Mutating an antibody Fv against a Natronococcus protein

The target is a halobacterial output domain-containing protein from Natronococcus, possibly just one domain of it.

Target sequence: MTETSLPDRNEPPGSTSESELTTEIVYAVARVSDTDPTALPPLYDVIDTDALNALVGCSRSTLDSITFRYYGYTVTVTADGDVTVASTT

Starting Fv, numbered sequentially along each chain (H: marks heavy, L: light, and target residues have no prefix): VH: EVQLVESGAEVKKPGSSVKVSCKASGYTFTSGRIHWVRQAPGQGLEWMGGITPIYEFPYYAQKFQGRVTITADESTSTAYMELSSLRSEDTAVYYCARSKRGNRAMLDVWGQGTTVTVSS VL: QSALTQPASVSGSLGQSVTISCTGTSSDVEGLLGISWYQQHPGKAPNLMIYETNRASGVSNRFSGSKSGNTASLTISGLQAEDEADYYCSSRARYTNIVFGGGTKLTVL

Computed backbone of the complex, before any changes:
Amino acid sequence: MTETSLPDRNEPPGSTSESELTTEIVYAVARVSDTDPTALPPLYDVIDTDALNALVGCSRSTLDSITFRYYGYTVTVTADGDVTVASTT
Amino acid sequence: EVQLVESGAEVKKPGSSVKVSCKASGYTFTSGRIHWVRQAPGQGLEWMGGITPIYEFPYYAQKFQGRVTITADESTSTAYMELSSLRSEDTAVYYCARSKRGNRAMLDVWGQGTTVTVSS
Amino acid sequence: QSALTQPASVSGSLGQSVTISCTGTSSDVEGLLGISWYQQHPGKAPNLMIYETNRASGVSNRFSGSKSGNTASLTISGLQAEDEADYYCSSRARYTNIVFGGGTKLTVL
């Protein structure tokens, strides 16, 4: 049984490691897949969300982007926090 | 040309709500983000939050969490900001501004500003 | 008390150069990612002048930006009367948040 992984959109940004970025990724995939966000598997089952938030938020990183698979889509997160979702070829 | 055109000035009573619109033209609305920035009389700029219209995902500054709601309507290329439980300190000019995806902090196009006056 | 500190005012004479500083005072803005500069004339919306080290479209090459450590600088050379305005720096504070400095009033003498 899959629990919803979506935090409340009204949660303060940056008060938790899974707040804004994690939620944006889930909503992006939900939008592209035409799926209710609450029906998606939890993002933390797919990638270490604390590590993801730390890398994207790190001012000392020369990171260009992070790319991973989620719900059959390729998700790319840039160092500026931009989320792009594409079908897996 | 890229433009953001905001709704007209508002005069509101304390305790009420205001909803400001920001109509975008001259670019693909879903290719960027819309931010809301306010400026009280004689004061500096204050970021309130924004939205990523392609995913309809809003972001809020902690100060405004619970009082501000930001939405977007792709079919009309319009973003909205609604501020509830208004107080006199909410008297300000409210700007919308665009950033392109990939340049989140680059506010390259601004609306003309909407003056909201909260008085009893 | 913004996480970005600017002097309240600076002044310079016509034809001279002036530099406006912007210093990060919080770990939230460490690195000054996305540091940018906005010019605002009275009664007008802000106008983007510099993003990182790049001038926005149509901005005179009299305007330049630099960053070193946790301090960014806007330099305006060849001061003209029209440069008299308020100037704001801004930075990415968290992955999604934007923070503005308190603003600097430039007076052209």

All structures here are predicted, and every verdict on binding is computed from their interfaces rather than measured.

Round 1 makes H:Y55W in CDR-H2. The starting design cannot be placed reliably on the target, so the tyrosine's contacts are unknown. With this mutation, the complex is predicted to form more readily, and it becomes the best design so far. The tryptophan lies against helix residues E24, A28, R31 and V32 and strand residue V85, so its broad ring probably anchors the Fv across both elements.

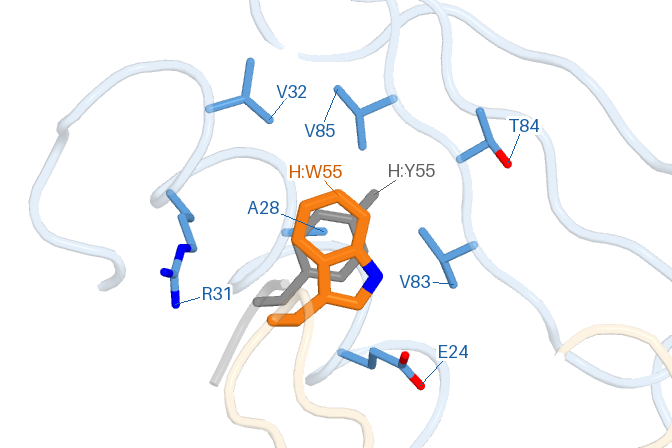
H:Y55W near E24, A28, R31, V32 and V85, with the old side chain gray, the new one orange and target residues blue. The close-ups each come from a single predicted structure, whose polar contacts are dashed; the text counts only contacts that most of the models share.

Round 2 tries L:T96Y in CDR-L3, where threonine hydrogen bonds to E20. Put simply, the binder is expected to stick far less tightly, and the mutation is dropped. No dependable pose remains, suggesting that the loop as it stands cannot accommodate the ring.

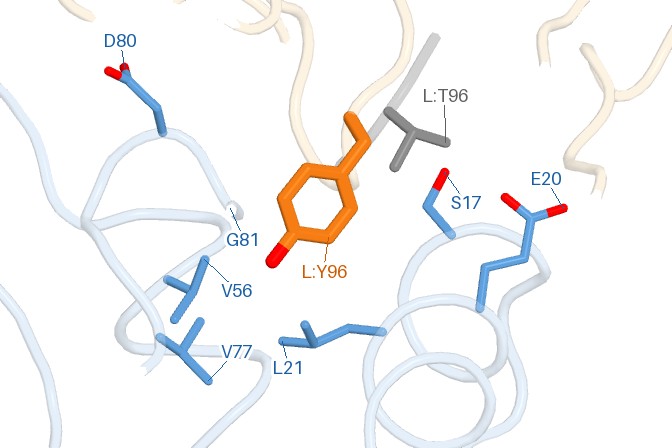
L:T96Y with E20, L21, V56 and G81.

Round 3 tests L:R92Y in CDR-L3. The arginine rests against D80, forms a salt bridge with it and hydrogen bonds to the A79 backbone. Swapping in tyrosine leaves a much weaker predicted binder, which is discarded. Its placement becomes uncertain, plausibly because a neutral ring cannot replace the charge pairing.

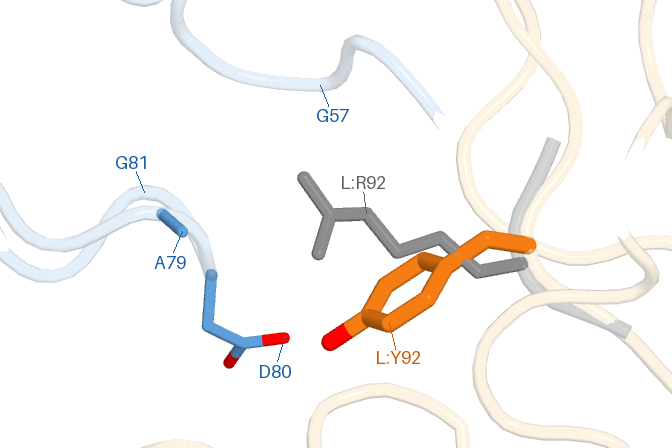
L:R92Y laid onto the earlier pose, near A79 and D80.

Round 4 combines H:I54E/L:N97H. The CDR-H2 isoleucine only grazes R31, and the CDR-L3 asparagine has no consistent partner. What the pair does to modelled binding is strengthen it, so both are kept. H:E54 hydrogen bonds to R31 through its own backbone, L:H97 hydrogen bonds to E20, and L:Y95 now leans on E20 and L21. The added bonds may steady the grip on the helix, but neither mutation can be credited alone.

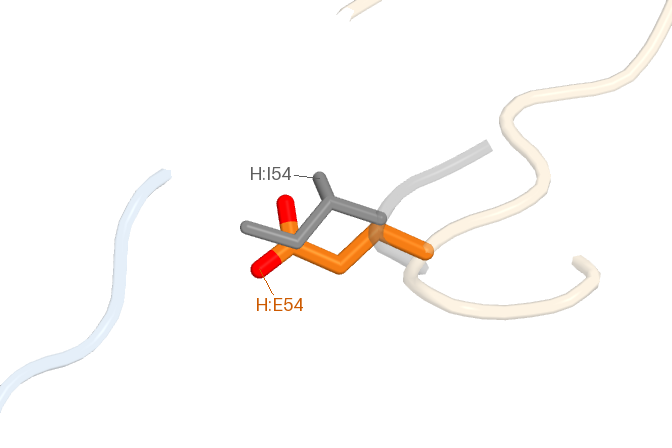
H:I54E, with no target residue near enough to draw.

Round 5 makes H:R101L in CDR-H3, where arginine contacts D82 and hydrogen bonds to the V83 backbone. This variant's predicted engagement fades, so arginine stays. Leucine still touches D82 but loses the hydrogen bond, and the H:W55 contact with V85 and framework H:E74's salt bridge to R31 also go. A short, greasy side chain may suit this polar stretch of strand poorly.

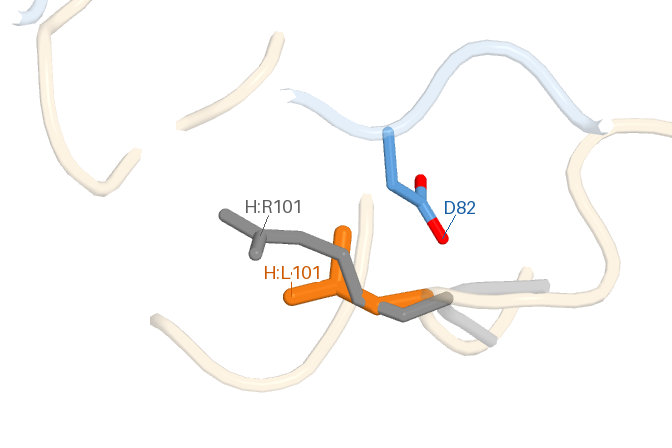
H:R101L beside D82, with the old binder laid onto the new pose.

Round 6 tries L:L33A in CDR-L1, where leucine sits against S59. The model estimates about the same binding, and leucine is retained. Alanine still reaches S59, while L:E30 gains a backbone hydrogen bond to S59 and a salt bridge to R60. Bulk here seems dispensable.

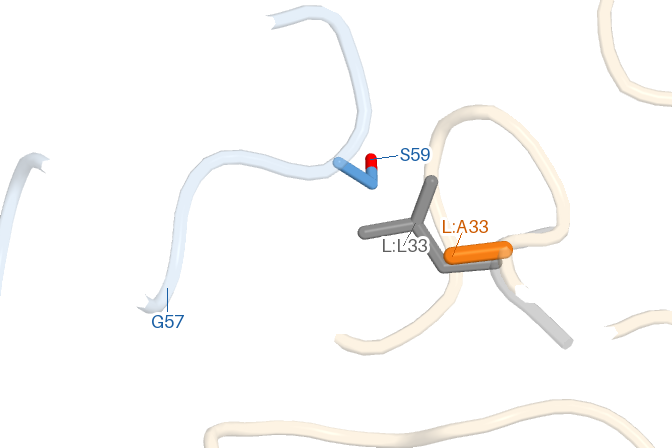
L:L33A with G57 and S59.

Round 7 tests L:Y95L in CDR-L3. Tyrosine contacts E20, L21 and G81, and hydrogen bonds to E24 and the backbones of E20 and L21. Upon mutation, the modelled complex forms more readily, making this the best design so far. Leucine nestles against L21, N53 and V56, and H:R33 in CDR-H1 gains a salt bridge to D80. A better hydrophobic fit apparently outweighs the lost hydrogen bonds, which always compete with water.

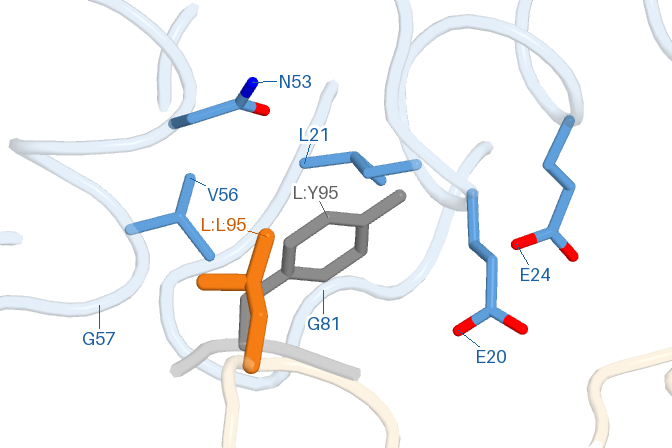
L:Y95L among E20, L21, E24, N53 and V56.

Round 8 makes H:Y59Q in CDR-H2, where the ring lies against E20. In short, the binder is predicted to stick less tightly, so tyrosine stays. Glutamine only skims E20 and E24. H:F57 also loses E20, H:W55 its hydrogen bond to the V83 backbone, and H:R33 its bridge to D80, so the ring may brace its neighbours.

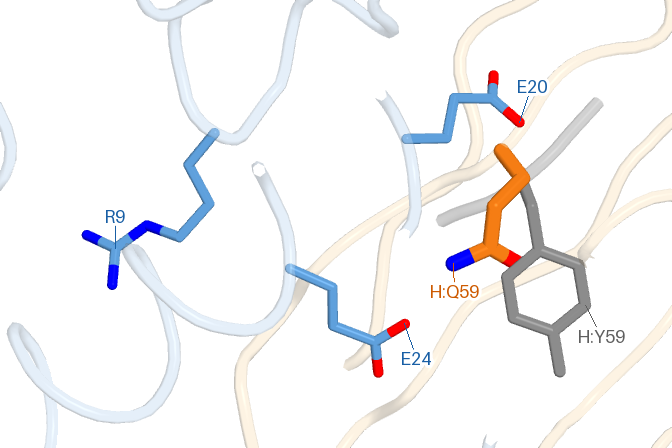
H:Y59Q with R9, E20 and E24.

Round 9 tries H:R101Y, again replacing the arginine that meets D82 and the V83 backbone. The swap leaves an about equally good binder in the prediction and is not adopted. Tyrosine keeps the D82 contact without the V83 bond, and H:R33 lets go of D80. The V83 bond therefore looks optional, and tyrosine's reach or polarity may supply what leucine lacks.

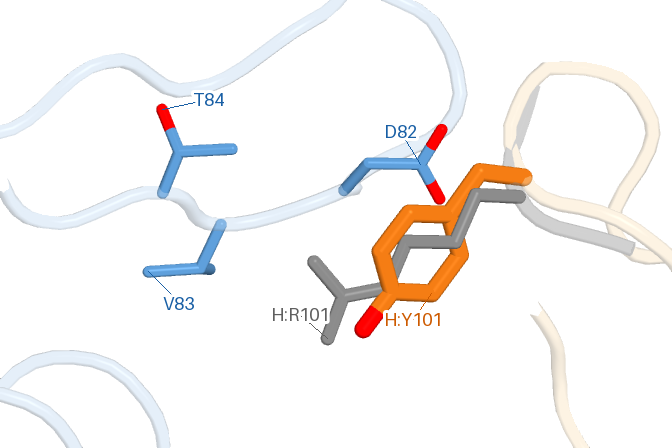
H:R101Y beside D82, V83 and T84.

Round 10 tests H:N103W in CDR-H3, where the asparagine's backbone hydrogen bonds to D80. Its effect on computed binding is to weaken it greatly, and it is rejected. The backbone bond survives, so the contacts do not explain the drop. The large ring might strain the loop.

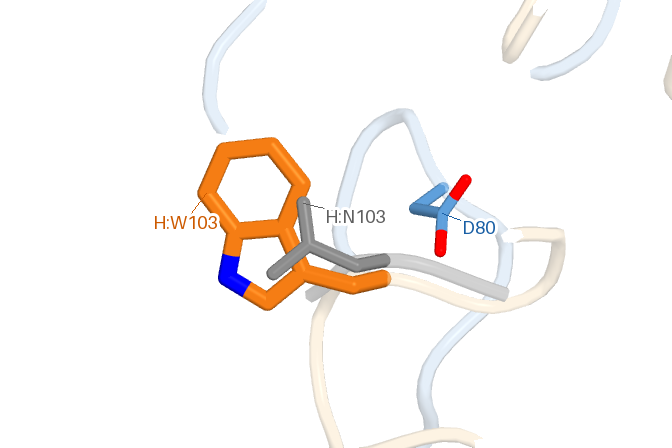
H:N103W next to D80.

Round 11 makes L:H97V, replacing the CDR-L3 histidine that hydrogen bonds to E20. Engagement is expected to fade, so histidine remains. Valine finds no lasting contact, and both H:R33 and L:R92 lose interactions with D80. Since asparagine also fails to hold E20, the position probably benefits from a donor with enough reach.

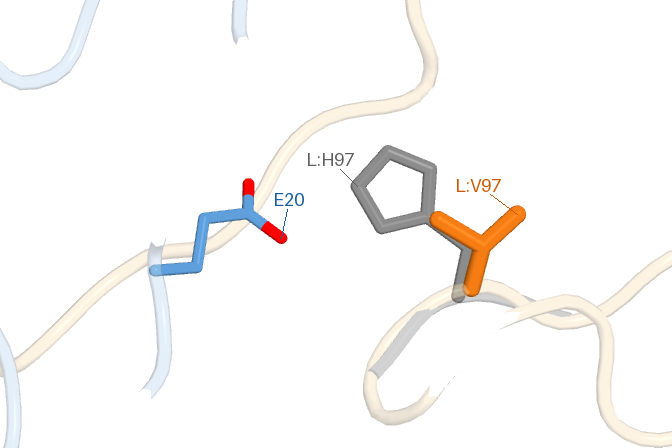
L:H97V next to E20.

Round 12 tries L:R92N at the arginine that holds A79 and D80. The model estimates sharply diminished binding, and arginine is kept. Asparagine has no stable contact, the Fv shifts, H:R33 loses its bridges to D80 and D82, and H:T52 loses its hydrogen bond to E24. With tyrosine failing too, a long, positive side chain seems to set the binder's orientation.

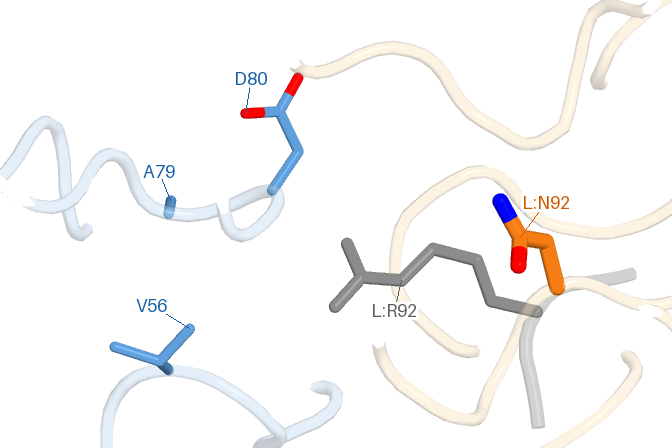
L:R92N with V56, A79 and D80.

Round 13 tests L:E30S in CDR-L1, where glutamate pairs with R60. With serine, the complex is predicted to form about as readily, and the best design so far stands. Serine merely brushes S59, suggesting that the salt bridge adds little.

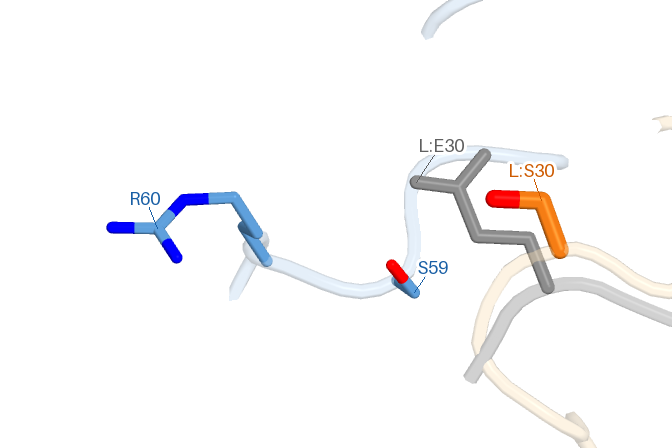
L:E30S with S59 and R60.

Round 14 makes H:N103R at the CDR-H3 residue whose backbone bonds to D80. Simply put, the modelled binder sticks less tightly, so asparagine stays. The backbone bond persists and L:R94 even gains a salt bridge to E18, leaving the loss unexplained by contacts. As with tryptophan, size may be the trouble.

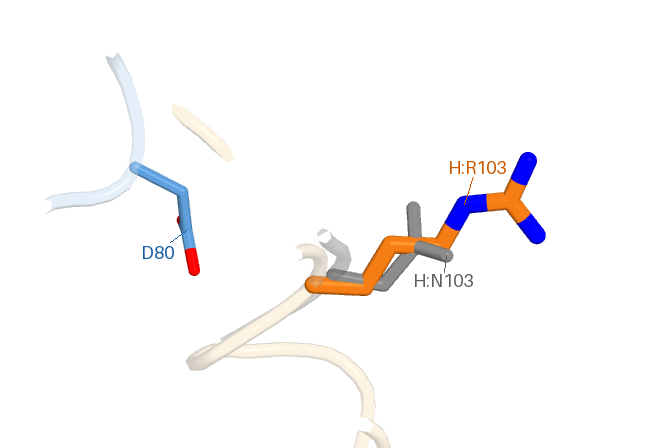
H:N103R next to D80.

Round 15 repeats L:L33A, now with L:L95 present and L:L33 still against S59. Swapping in alanine gives a comparable predicted binder and is not carried forward. Alanine hardly reaches S59, while L:E30 adds a backbone hydrogen bond to S59 and H:Q65 meets N10. Again the leucine seems to matter little.

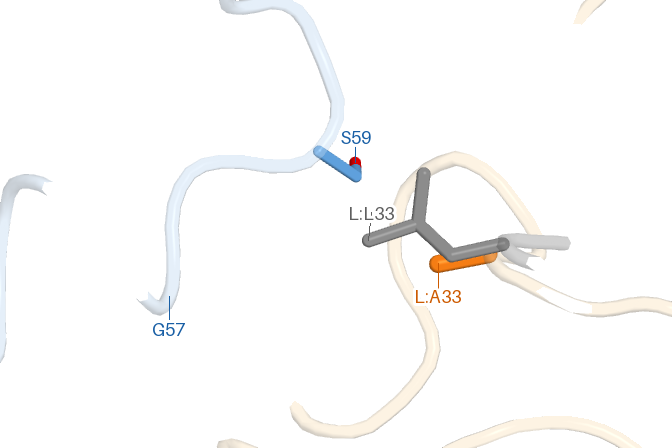
L:L33A near G57 and S59.

Round 16 tries H:E56G in CDR-H2, where glutamate lies along R31 in a salt bridge. What this does to predicted binding is leave it roughly as is, and glutamate is retained. Glycine scarcely contacts R31, and H:G102 loses its backbone bond to D82. The bridge may be redundant, since H:E54 and H:W55 also engage R31.

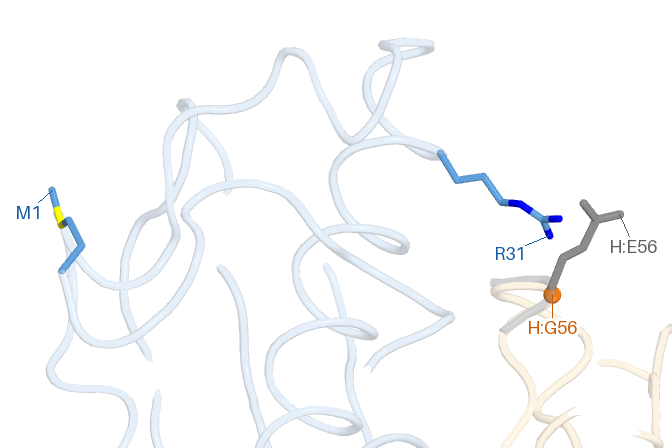
H:E56G with M1 and R31.

Round 17 tests H:R104K in CDR-H3. The arginine bonds to D80 through its own backbone and also hydrogen bonds to the backbones of D80 and G81. The variant's computed engagement falls steeply, so it is dropped. Lysine keeps those bonds and rests on D80, though H:R33 loses its bridge and L:R92 its packing there. The contacts do not fully explain so large a loss, but arginine's flat, multi-donor tip may provide a geometry that lysine cannot.

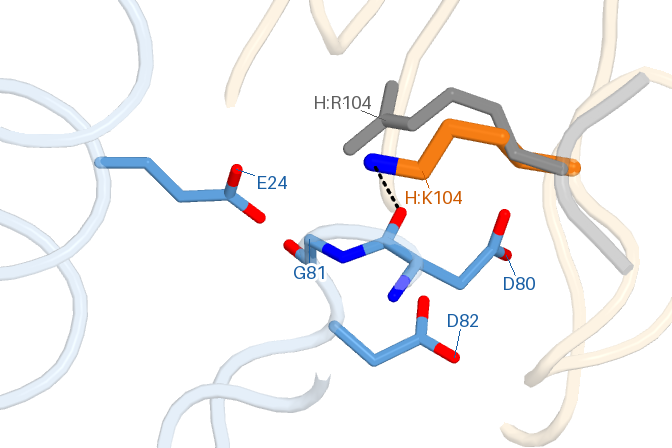
H:R104K among E24, D80, G81 and D82.

Round 18 returns to L:T96Y, with the threonine still hydrogen bonded to E20. The model estimates that it boosts binding, and it is kept. Tyrosine spreads over E20, L21 and E24 and hydrogen bonds to E24, while L:L95 gains G81. This comes despite H:R33 losing D80 and L:R92 losing its A79 bond and D80 packing. The same mutation fares very badly in round 2. Perhaps the smaller neighbour from L:Y95L makes room, although H:I54E/L:N97H has also arrived since then.

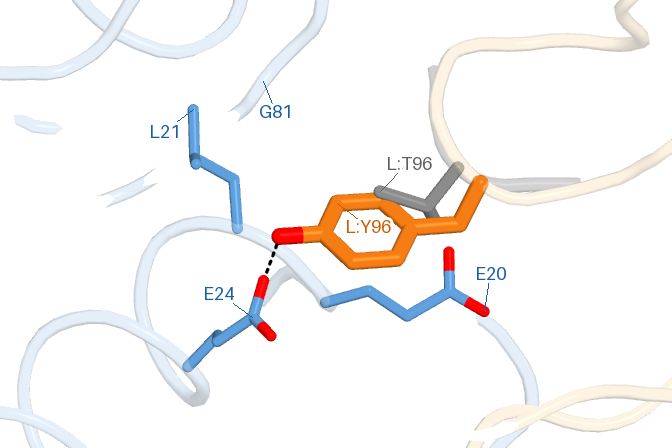
L:T96Y with E20, L21, E24 and G81.

The best design overall carries H:I54E/H:Y55W/L:Y95L/L:T96Y/L:N97H. It has a confidently modelled interface and is predicted to bind far better than the start.

Final sequence: VH: EVQLVESGAEVKKPGSSVKVSCKASGYTFTSGRIHWVRQAPGQGLEWMGGITPEWEFPYYAQKFQGRVTITADESTSTAYMELSSLRSEDTAVYYCARSKRGNRAMLDVWGQGTTVTVSS VL: QSALTQPASVSGSLGQSVTISCTGTSSDVEGLLGISWYQQHPGKAPNLMIYETNRASGVSNRFSGSKSGNTASLTISGLQAEDEADYYCSSRARLYHIVFGGGTKLTVL

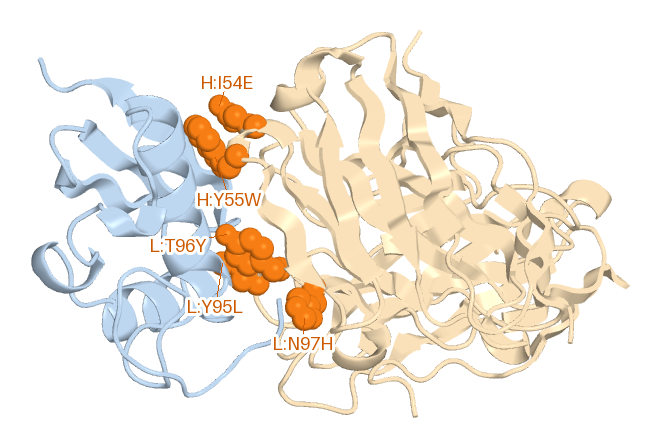
The whole final complex, with the target pale blue, the binder pale orange and the mutated side chains as orange spheres.

The predictions favor a binder that covers both the E20 to V32 helix and the A79 to V85 loop and strand. Along the helix, they favor tryptophan at H:55, an aromatic ring at H:59, a hydrogen bond donor such as histidine at L:97, and leucine at L:95 against L21 and V56. Tyrosine at L:96 helps only once the other mutations are in place. Around acidic D80 and D82, they favor arginine at L:92 and H:104, a compact asparagine at H:103, and arginine or tyrosine at H:101.

The changes to avoid are neutral replacements at L:92, lysine at H:104, bulky residues at H:103 and leucine at H:101. By contrast, L:30, L:33 and H:56 each accept a smaller side chain with little change in predicted binding.